Interviewer: What is the starting point, and how does it sit?

Designer: The target is a Halobacterial output domain-containing protein from Halobacteria, possibly just one domain of it. The binder is a nanobody. All structures and effects on binding here are computational predictions, not measurements.

Interviewer: For reference, the target is: MSMRVIDAIAAELDIDPLELDTPLFEVINPEALDRLFRDDVDCTVSFAYDDYEVTVSNDGTVTVDGSTYRP

The starting nanobody, numbered sequentially rather than by an antibody scheme, is: QVQLQESGGGLVQAGGSLRLSCAASGSYDVDTERGWYRQAPGKEREFVAGIDDYGRLRYADSVKGRFTISRDNAKNTVYLQMNSLKPEDTAVYYCAVALIFPIPHRPGLPVVVHYWGQGTQVTVSS

Predicted starting complex, target first:
């Protein structure tokens, strides 16, 4: 899950994932994010990454400021 | 872990009323907001009403004056009283709890986790 979030943010910014300035762990615990979605629990996680609103859903869908990135 | 159980949906004539209930299990070490969302066919899930741990209420503009959210802390249950129902209120209604996790070095920018119930159908006929 956490790698999908990184890829979605980088895609929204149209840059290489390695060029992201803010590490994901500064805004959300990547291990906690991955554990949350393993338990087949219907949940959605929302947080700010820089000036972007990121939403992550159970099915692996990531939304970045209204743009949707599906698995 | 959070578990949510909705009840109270059904079929009702326009102008009628329904009361939805959402019982929750589990405990939280963070601030929460309990509430209701709805999803009509072909539309995205939208916010309806919420009540936070401090008793602050929020309503979508489309339901203000017609819907009332309340809670019974002894039963860990949240209610949605829906009055003056319209056909456009037809949707699957989901109860939700939002857990608000503050990030110490990022005030005002929390991580929010929504847990969703299974949904209950509300159908309002003409």
């Amino acid at each position: 899950m956490s790698m999908r979030v990184i890829d979605a943010i980088a895609a929204e910014l149209d840059i290489d994932p390695l060029e992201l300035d803010t590490p994901l762990f500064e805004v959300i615990n990547p291990e906690a994010l991955d554990r949350l979605f393993r338990d087949d629990v219907d949940c959605t996680v929302s947080f700010a990454y820089d000036d972007y609103e990121v939403t992550v859903s159970n099915d692996g869908t990531v939304t970045v400021d209204g743009s949707t990135y599906r698995p | 872990q959070v578990q949510l159980q909705e009840s109270g949906g059904g079929l009702v004539q326009a102008g009628g009323s329904l009361r939805l209930s959402c019982a929750a299990s589990g405990s939280y070490d963070v601030d929460t907001e309990r509430g209701w969302y709805r999803q009509a066919p072909g539309k995205e899930r939208e916010f309806v009403a919420g009540i936070d741990d401090y008793g602050r209420l929020r309503y979508a503009d489309s339901v203000k004056g017609r819907f009332t959210i309340s809670r019974d802390n002894a039963k860990n249950t949240v209610y949605l009283q829906m009055n003056s129902l319209k056909p456009e209120d037809t949707a699957v209604y989901y109860c939700a709890v939002a857990l608000i996790f503050p990030i110490p070095h990022r005030p005002g920018l929390p991580v929010v986790v929504h847990y969703w119930g299974q949904g209950t159908q509300v159908t309002v006929s003409s």

Designer: Its CDR3 runs alongside a target strand. Binder V112, H114 and framework W116 form backbone hydrogen bonds with target S46, T44 and D42. Binder V113 and Y115 cover a hydrophobic patch of target L36, V41, C43 and V45, while binder H105, R106 and V111 meet target E26, V27 and I28.

Interviewer: What does I103N/L109F/Y115D do? Binder I103 and L109 graze target V27 and A48, and Y115 rests on L36, V41 and C43.

Designer: Predicted affinity decreases sharply, and no reliable pose emerges. A charged aspartate on that hydrophobic patch is a plausible cause, though the changes can't be separated.

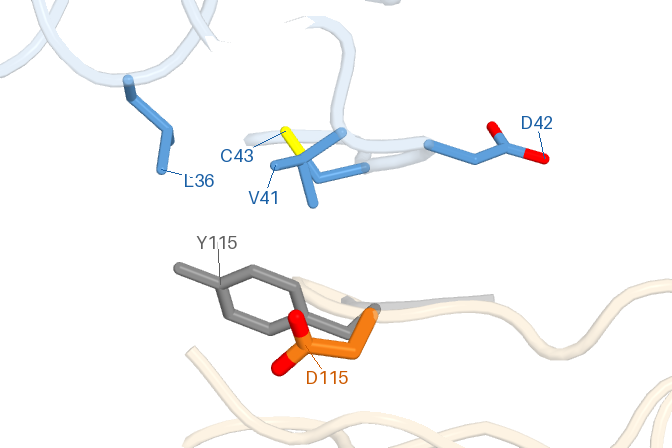
Y115D overlaid on the earlier pose near L36, V41 and C43, with the old side chain gray, the new one orange and target residues blue. Each close-up shows one of several predicted models, with close polar atoms joined by dashes; the discussion ignores those that don't recur across predictions.

Interviewer: And V112Q/Y115R? Binder V112 pairs its backbone with target S46, and Y115 covers the patch.

Designer: Predicted binding is far weaker, with no settled placement. Arginine may suit the nonpolar surface poorly, and glutamine may disturb the strand.

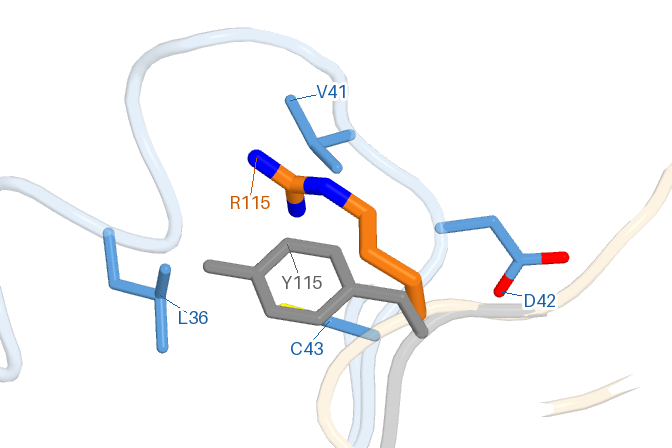
Y115R overlaid on the earlier pose near target L36, V41 and C43.

Interviewer: What about Y54D, in the binder's CDR2, where tyrosine makes no lasting contact?

Designer: It is predicted to be tolerated, with essentially no difference. Aspartate also stays clear of the target, and the start remains the running best.

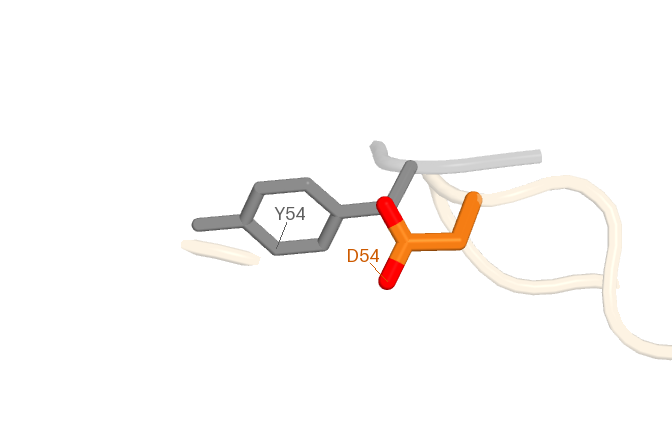
Y54D, with no target residue close enough to show.

Interviewer: Take R106K/V112S/V113Y. Binder R106 lies against target V27 and bonds to A48's backbone, V112 pairs with S46, and V113 touches L36 and V45.

Designer: The modelled interaction gets much weaker, and the pose becomes uncertain. Tyrosine could crowd the patch, or serine could loosen the strand.

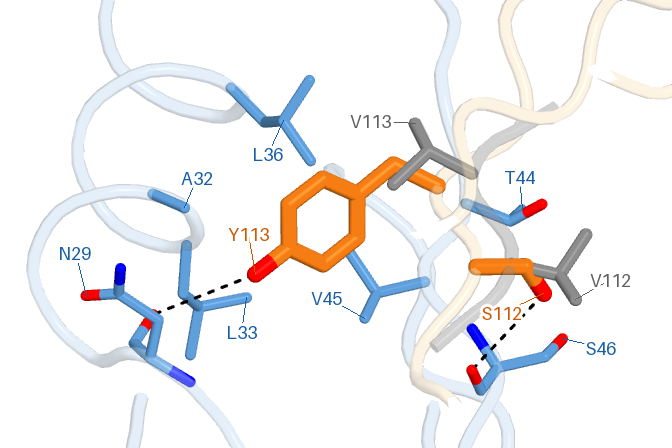
V113Y and V112S near target L36, V45 and S46.

Interviewer: How does I103V/P110K fare? Binder I103 brushes target V27, and P110 skims S46 and F47.

Designer: It is expected to reduce affinity greatly, leaving no dependable pose. Proline's rigid ring may shape the loop leading into the paired strand.

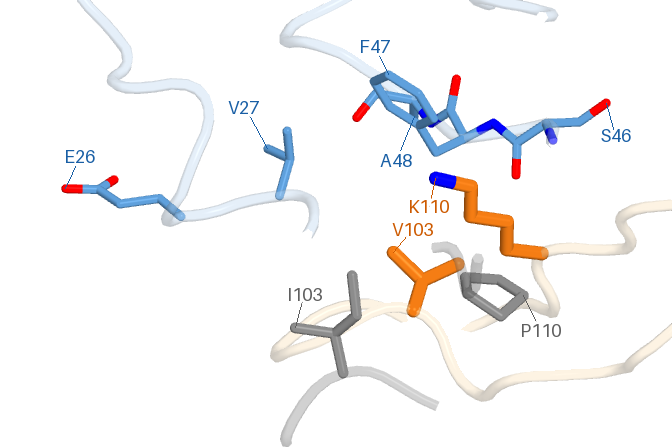
P110K and I103V overlaid on the earlier pose near target V27, S46 and F47.

Interviewer: And V112A alone, at the binder's backbone link to target S46?

Designer: That is predicted to be severely damaging, with no convincing complex. Alanine can make the same backbone bond, so the side chain evidently matters. Valine branches close to the backbone, which favors extended strands and may hold this segment ready to pair.

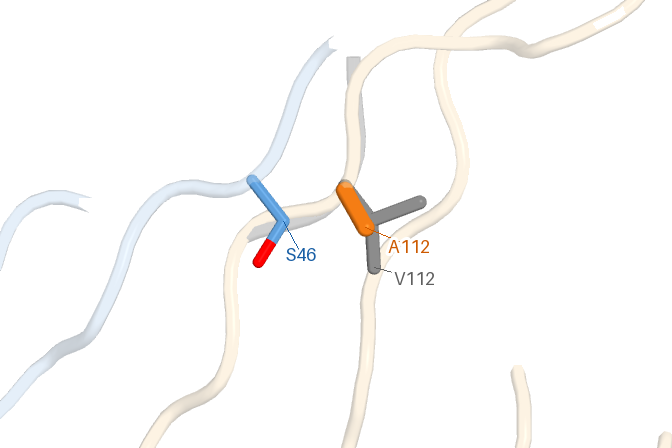
V112A beside target S46.

Interviewer: What about R106F/V112Q? The binder's arginine contacts target V27 and A48, and its valine pairs with S46.

Designer: Predicted affinity decreases steeply, without a clear pose. Phenylalanine can't donate arginine's side-chain hydrogen bond, but losing valine could suffice.

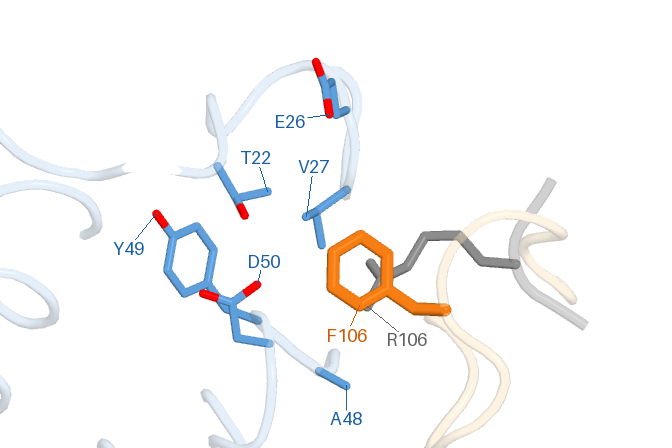
R106F near target E26, V27 and A48.

Interviewer: Consider I103F/R106H/H114Y. Binder I103 grazes target V27, R106 meets V27 and A48, and H114 pairs with T44.

Designer: Predicted binding is weaker. Binder F103 has no stable contact, and H106 keeps V27 but loses the A48 bond. Y114 retains its pairing and leans on T44, while W116 stops packing there and V111 gains F47. The losses may outweigh the gains.

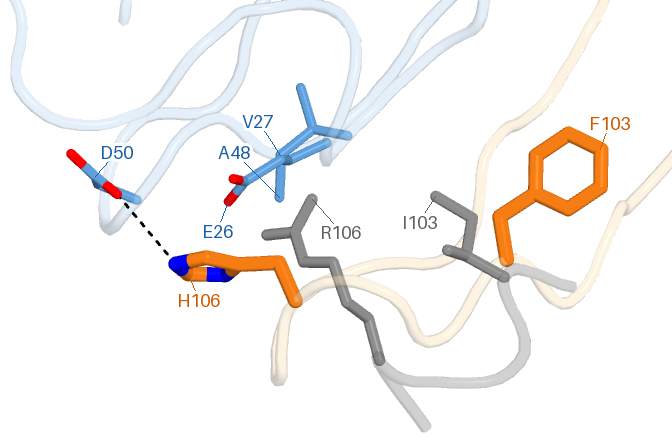
R106H and I103F near target E26, V27 and A48.

Interviewer: And I103V/L109N? Both binder residues make only glancing contact, with target V27 and A48 respectively.

Designer: Predicted affinity increases, making this the running best. V103 now nestles against V27 and N109 against A48. Binder R106 trades its A48 bond for a salt bridge with target E26. The smaller side chains may let the loop settle closer, though neither earns individual credit.

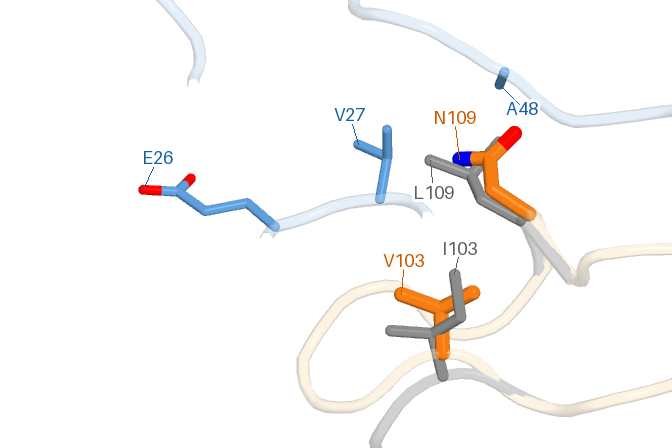
I103V and L109N near target E26, V27 and A48.

Interviewer: What does Y115W do? In this design, the binder's tyrosine touches target V41 and C43.

Designer: The modelled interaction gets stronger, and the change is carried forward. Tryptophan also reaches L36, which binder V113 gives up. Its larger ring system probably covers the hydrophobic patch more fully.

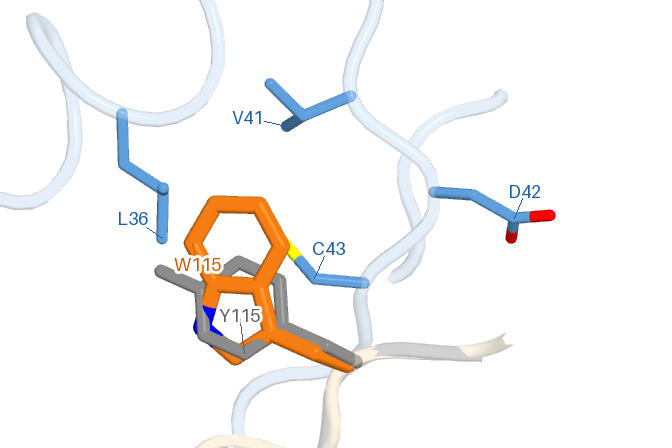
Y115W near target L36, V41 and C43.

Interviewer: Take R106P/V112E/H114F. Binder R106 engages target E26 and V27, while V112 and H114 pair with S46 and T44.

Designer: Predicted binding is much weaker than for the running best, and placement is unreliable. Proline removes the charge facing E26 and constrains the loop, and the strand loses its valine. Either could be responsible.

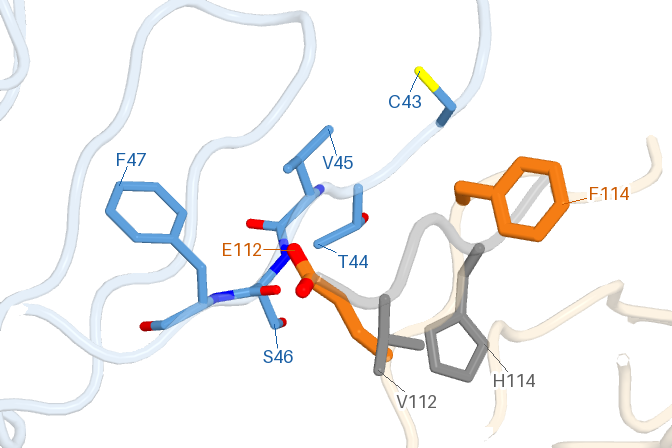
V112E and H114F overlaid on the earlier pose near target T44, V45 and S46.

Interviewer: How about R106K/V112A/V113L? Those binder positions contact target E26 and V27, S46, and V45 respectively.

Designer: They are predicted to be very damaging together, yielding no firm pose. Lysine keeps the charge and leucine stays hydrophobic, but V112A already had this effect alone.

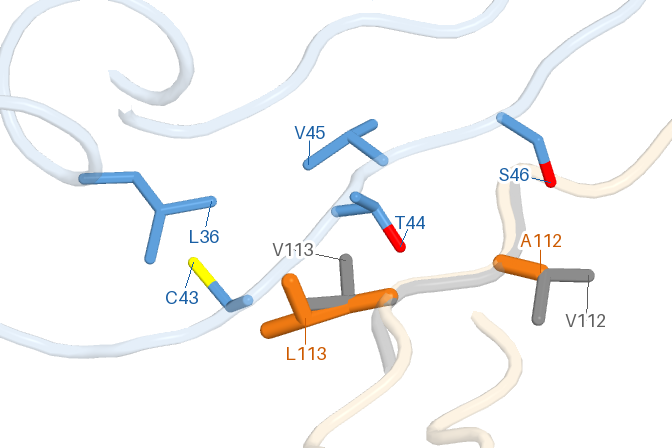
V113L and V112A near target L36, V45 and S46.

Interviewer: And V103M/P110L? Binder V103 now just skims target E26 and V27, and P110 brushes S46 and F47.

Designer: Predicted affinity decreases heavily, and the pose is unresolved. Replacing proline again points to loop shape, though methionine's length might contribute.

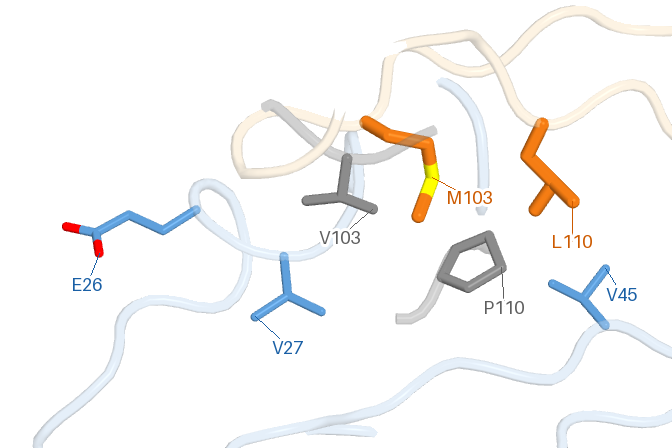
V103M and P110L near target E26, V27 and V45.

Interviewer: What about R34E/Y54D/F101Y? None of these binder residues consistently touches the target.

Designer: The combination is expected to enhance affinity and becomes the running best. The new residues stay off the target too, but binder framework Q118 gains a hydrogen bond to target D42. Contacts don't explain how the changes bring that about.

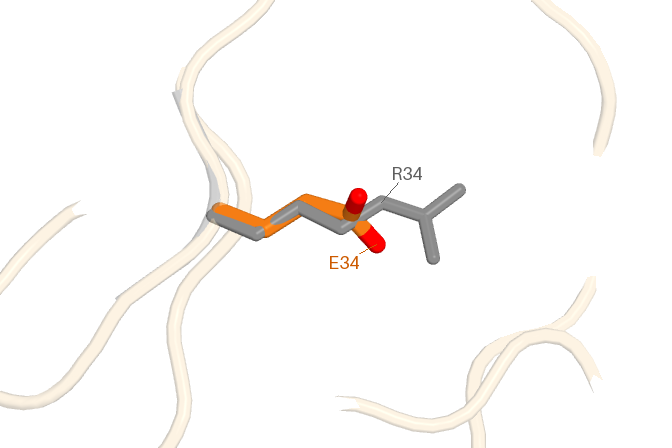
R34E, with no target residue near enough to draw.

Interviewer: Consider N109K/V112Y/H114R. Binder N109 sits against target A48, and the others pair with S46 and T44.

Designer: The modelled interaction gets far weaker, with no trustworthy pose. Losing valine is again a suspect, but the added bulk and charge could also matter.

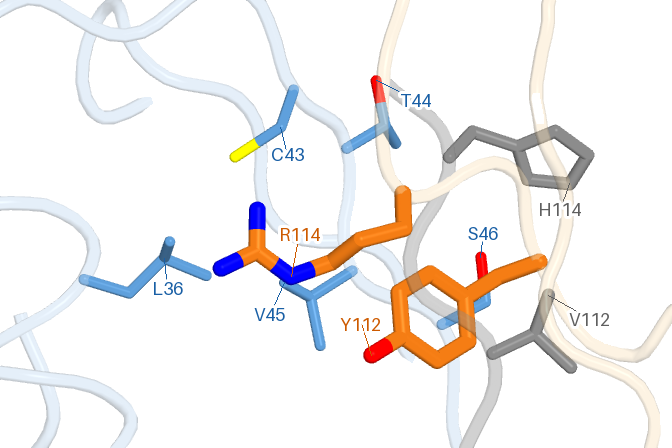
V112Y and H114R overlaid on the earlier pose near target T44, V45 and S46.

Interviewer: And Y28F/N109L/W115Y? Binder Y28 has no regular contact, N109 meets target A48, and W115 covers L36, V41 and C43.

Designer: This is expected to reduce affinity substantially. F28 stays off the target and L109 keeps A48, but Y115 cedes L36 to binder V113. The R106 salt bridge and Q118 hydrogen bond both vanish. Undoing two adopted changes probably alters how the loop sits.

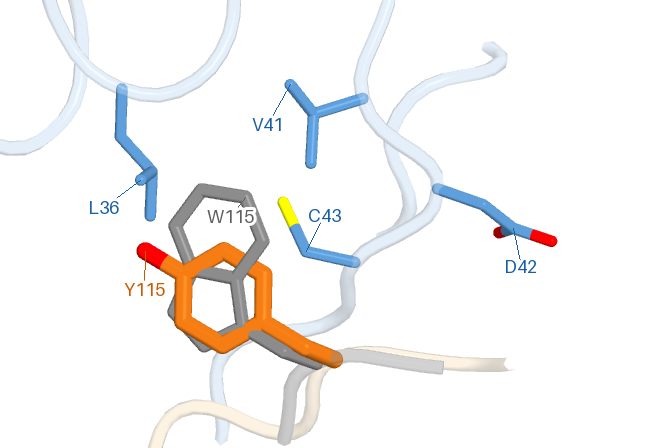
W115Y near target L36, V41 and C43.

Interviewer: How does E34M/N109R/W115Y compare? Binder E34 is off the target, N109 touches A48, and W115 covers the patch.

Designer: Predicted binding is weaker than for the running best. M34 remains out of contact, R109 keeps A48 and adds a bond to target D50's backbone, and Y115 retains L36, V41 and C43. Binder Q118 loses D42, however. Tyrosine may fill the patch less well even when it reaches the same residues, though its effect isn't isolated here.

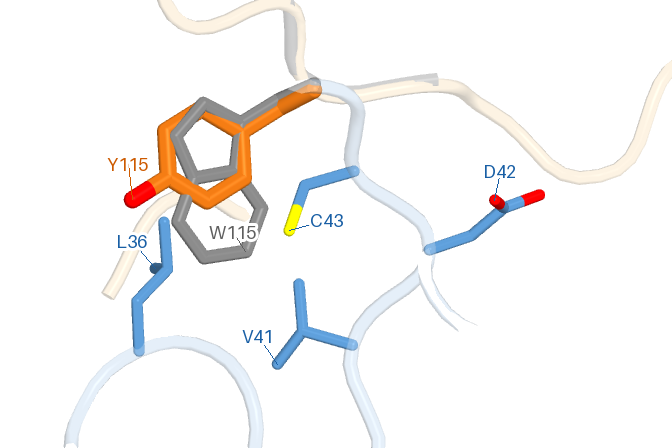
W115Y beside target L36, V41, D42 and C43.

Interviewer: And R106L/V112N? Binder R106 forms the salt bridge to target E26 and rests on V27, and V112 pairs with S46.

Designer: Predicted affinity decreases drastically, and no credible pose remains. Leucine can't form a salt bridge, and asparagine tends to be a poor strand former, so both may contribute.

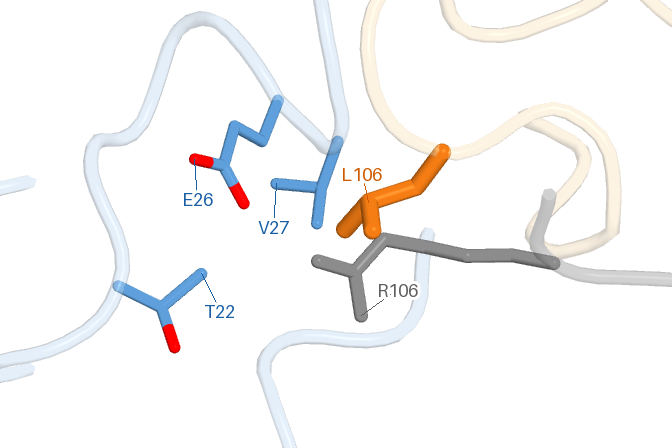
R106L overlaid on the earlier pose near target T22, E26 and V27.

Interviewer: Which design is best overall?

Designer: The one carrying R34E/Y54D/F101Y/I103V/L109N/Y115W, with a confidently modelled interface and far stronger predicted binding than the start: QVQLQESGGGLVQAGGSLRLSCAASGSYDVDTEEGWYRQAPGKEREFVAGIDDDGRLRYADSVKGRFTISRDNAKNTVYLQMNSLKPEDTAVYYCAVALIYPVPHRPGNPVVVHWWGQGTQVTVSS

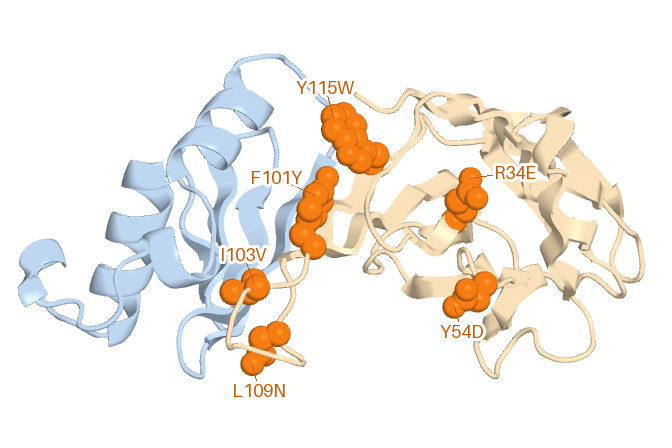
The final complex, with the target pale blue, the binder pale orange and side chains that differ from the start as orange spheres.

Interviewer: What does this target want from a binder?

Designer: The predictions favor backbone pairing with target S46, T44 and D42 through binder V112, H114 and W116, with Q118 also bonding to D42. They favor hydrophobic cover, from binder V111 on target I28, V113 on V45 and especially tryptophan at 115 on L36, V41 and C43. In the loop, they favor binder R106 facing target E26, with compact V103 and N109 against V27 and A48.

Above all, they argue against replacing binder V112, since every variant that does so loses its pose. Replacing P110 or R106, or putting a charge at 115, also looks unfavorable, though that evidence comes only from combined changes.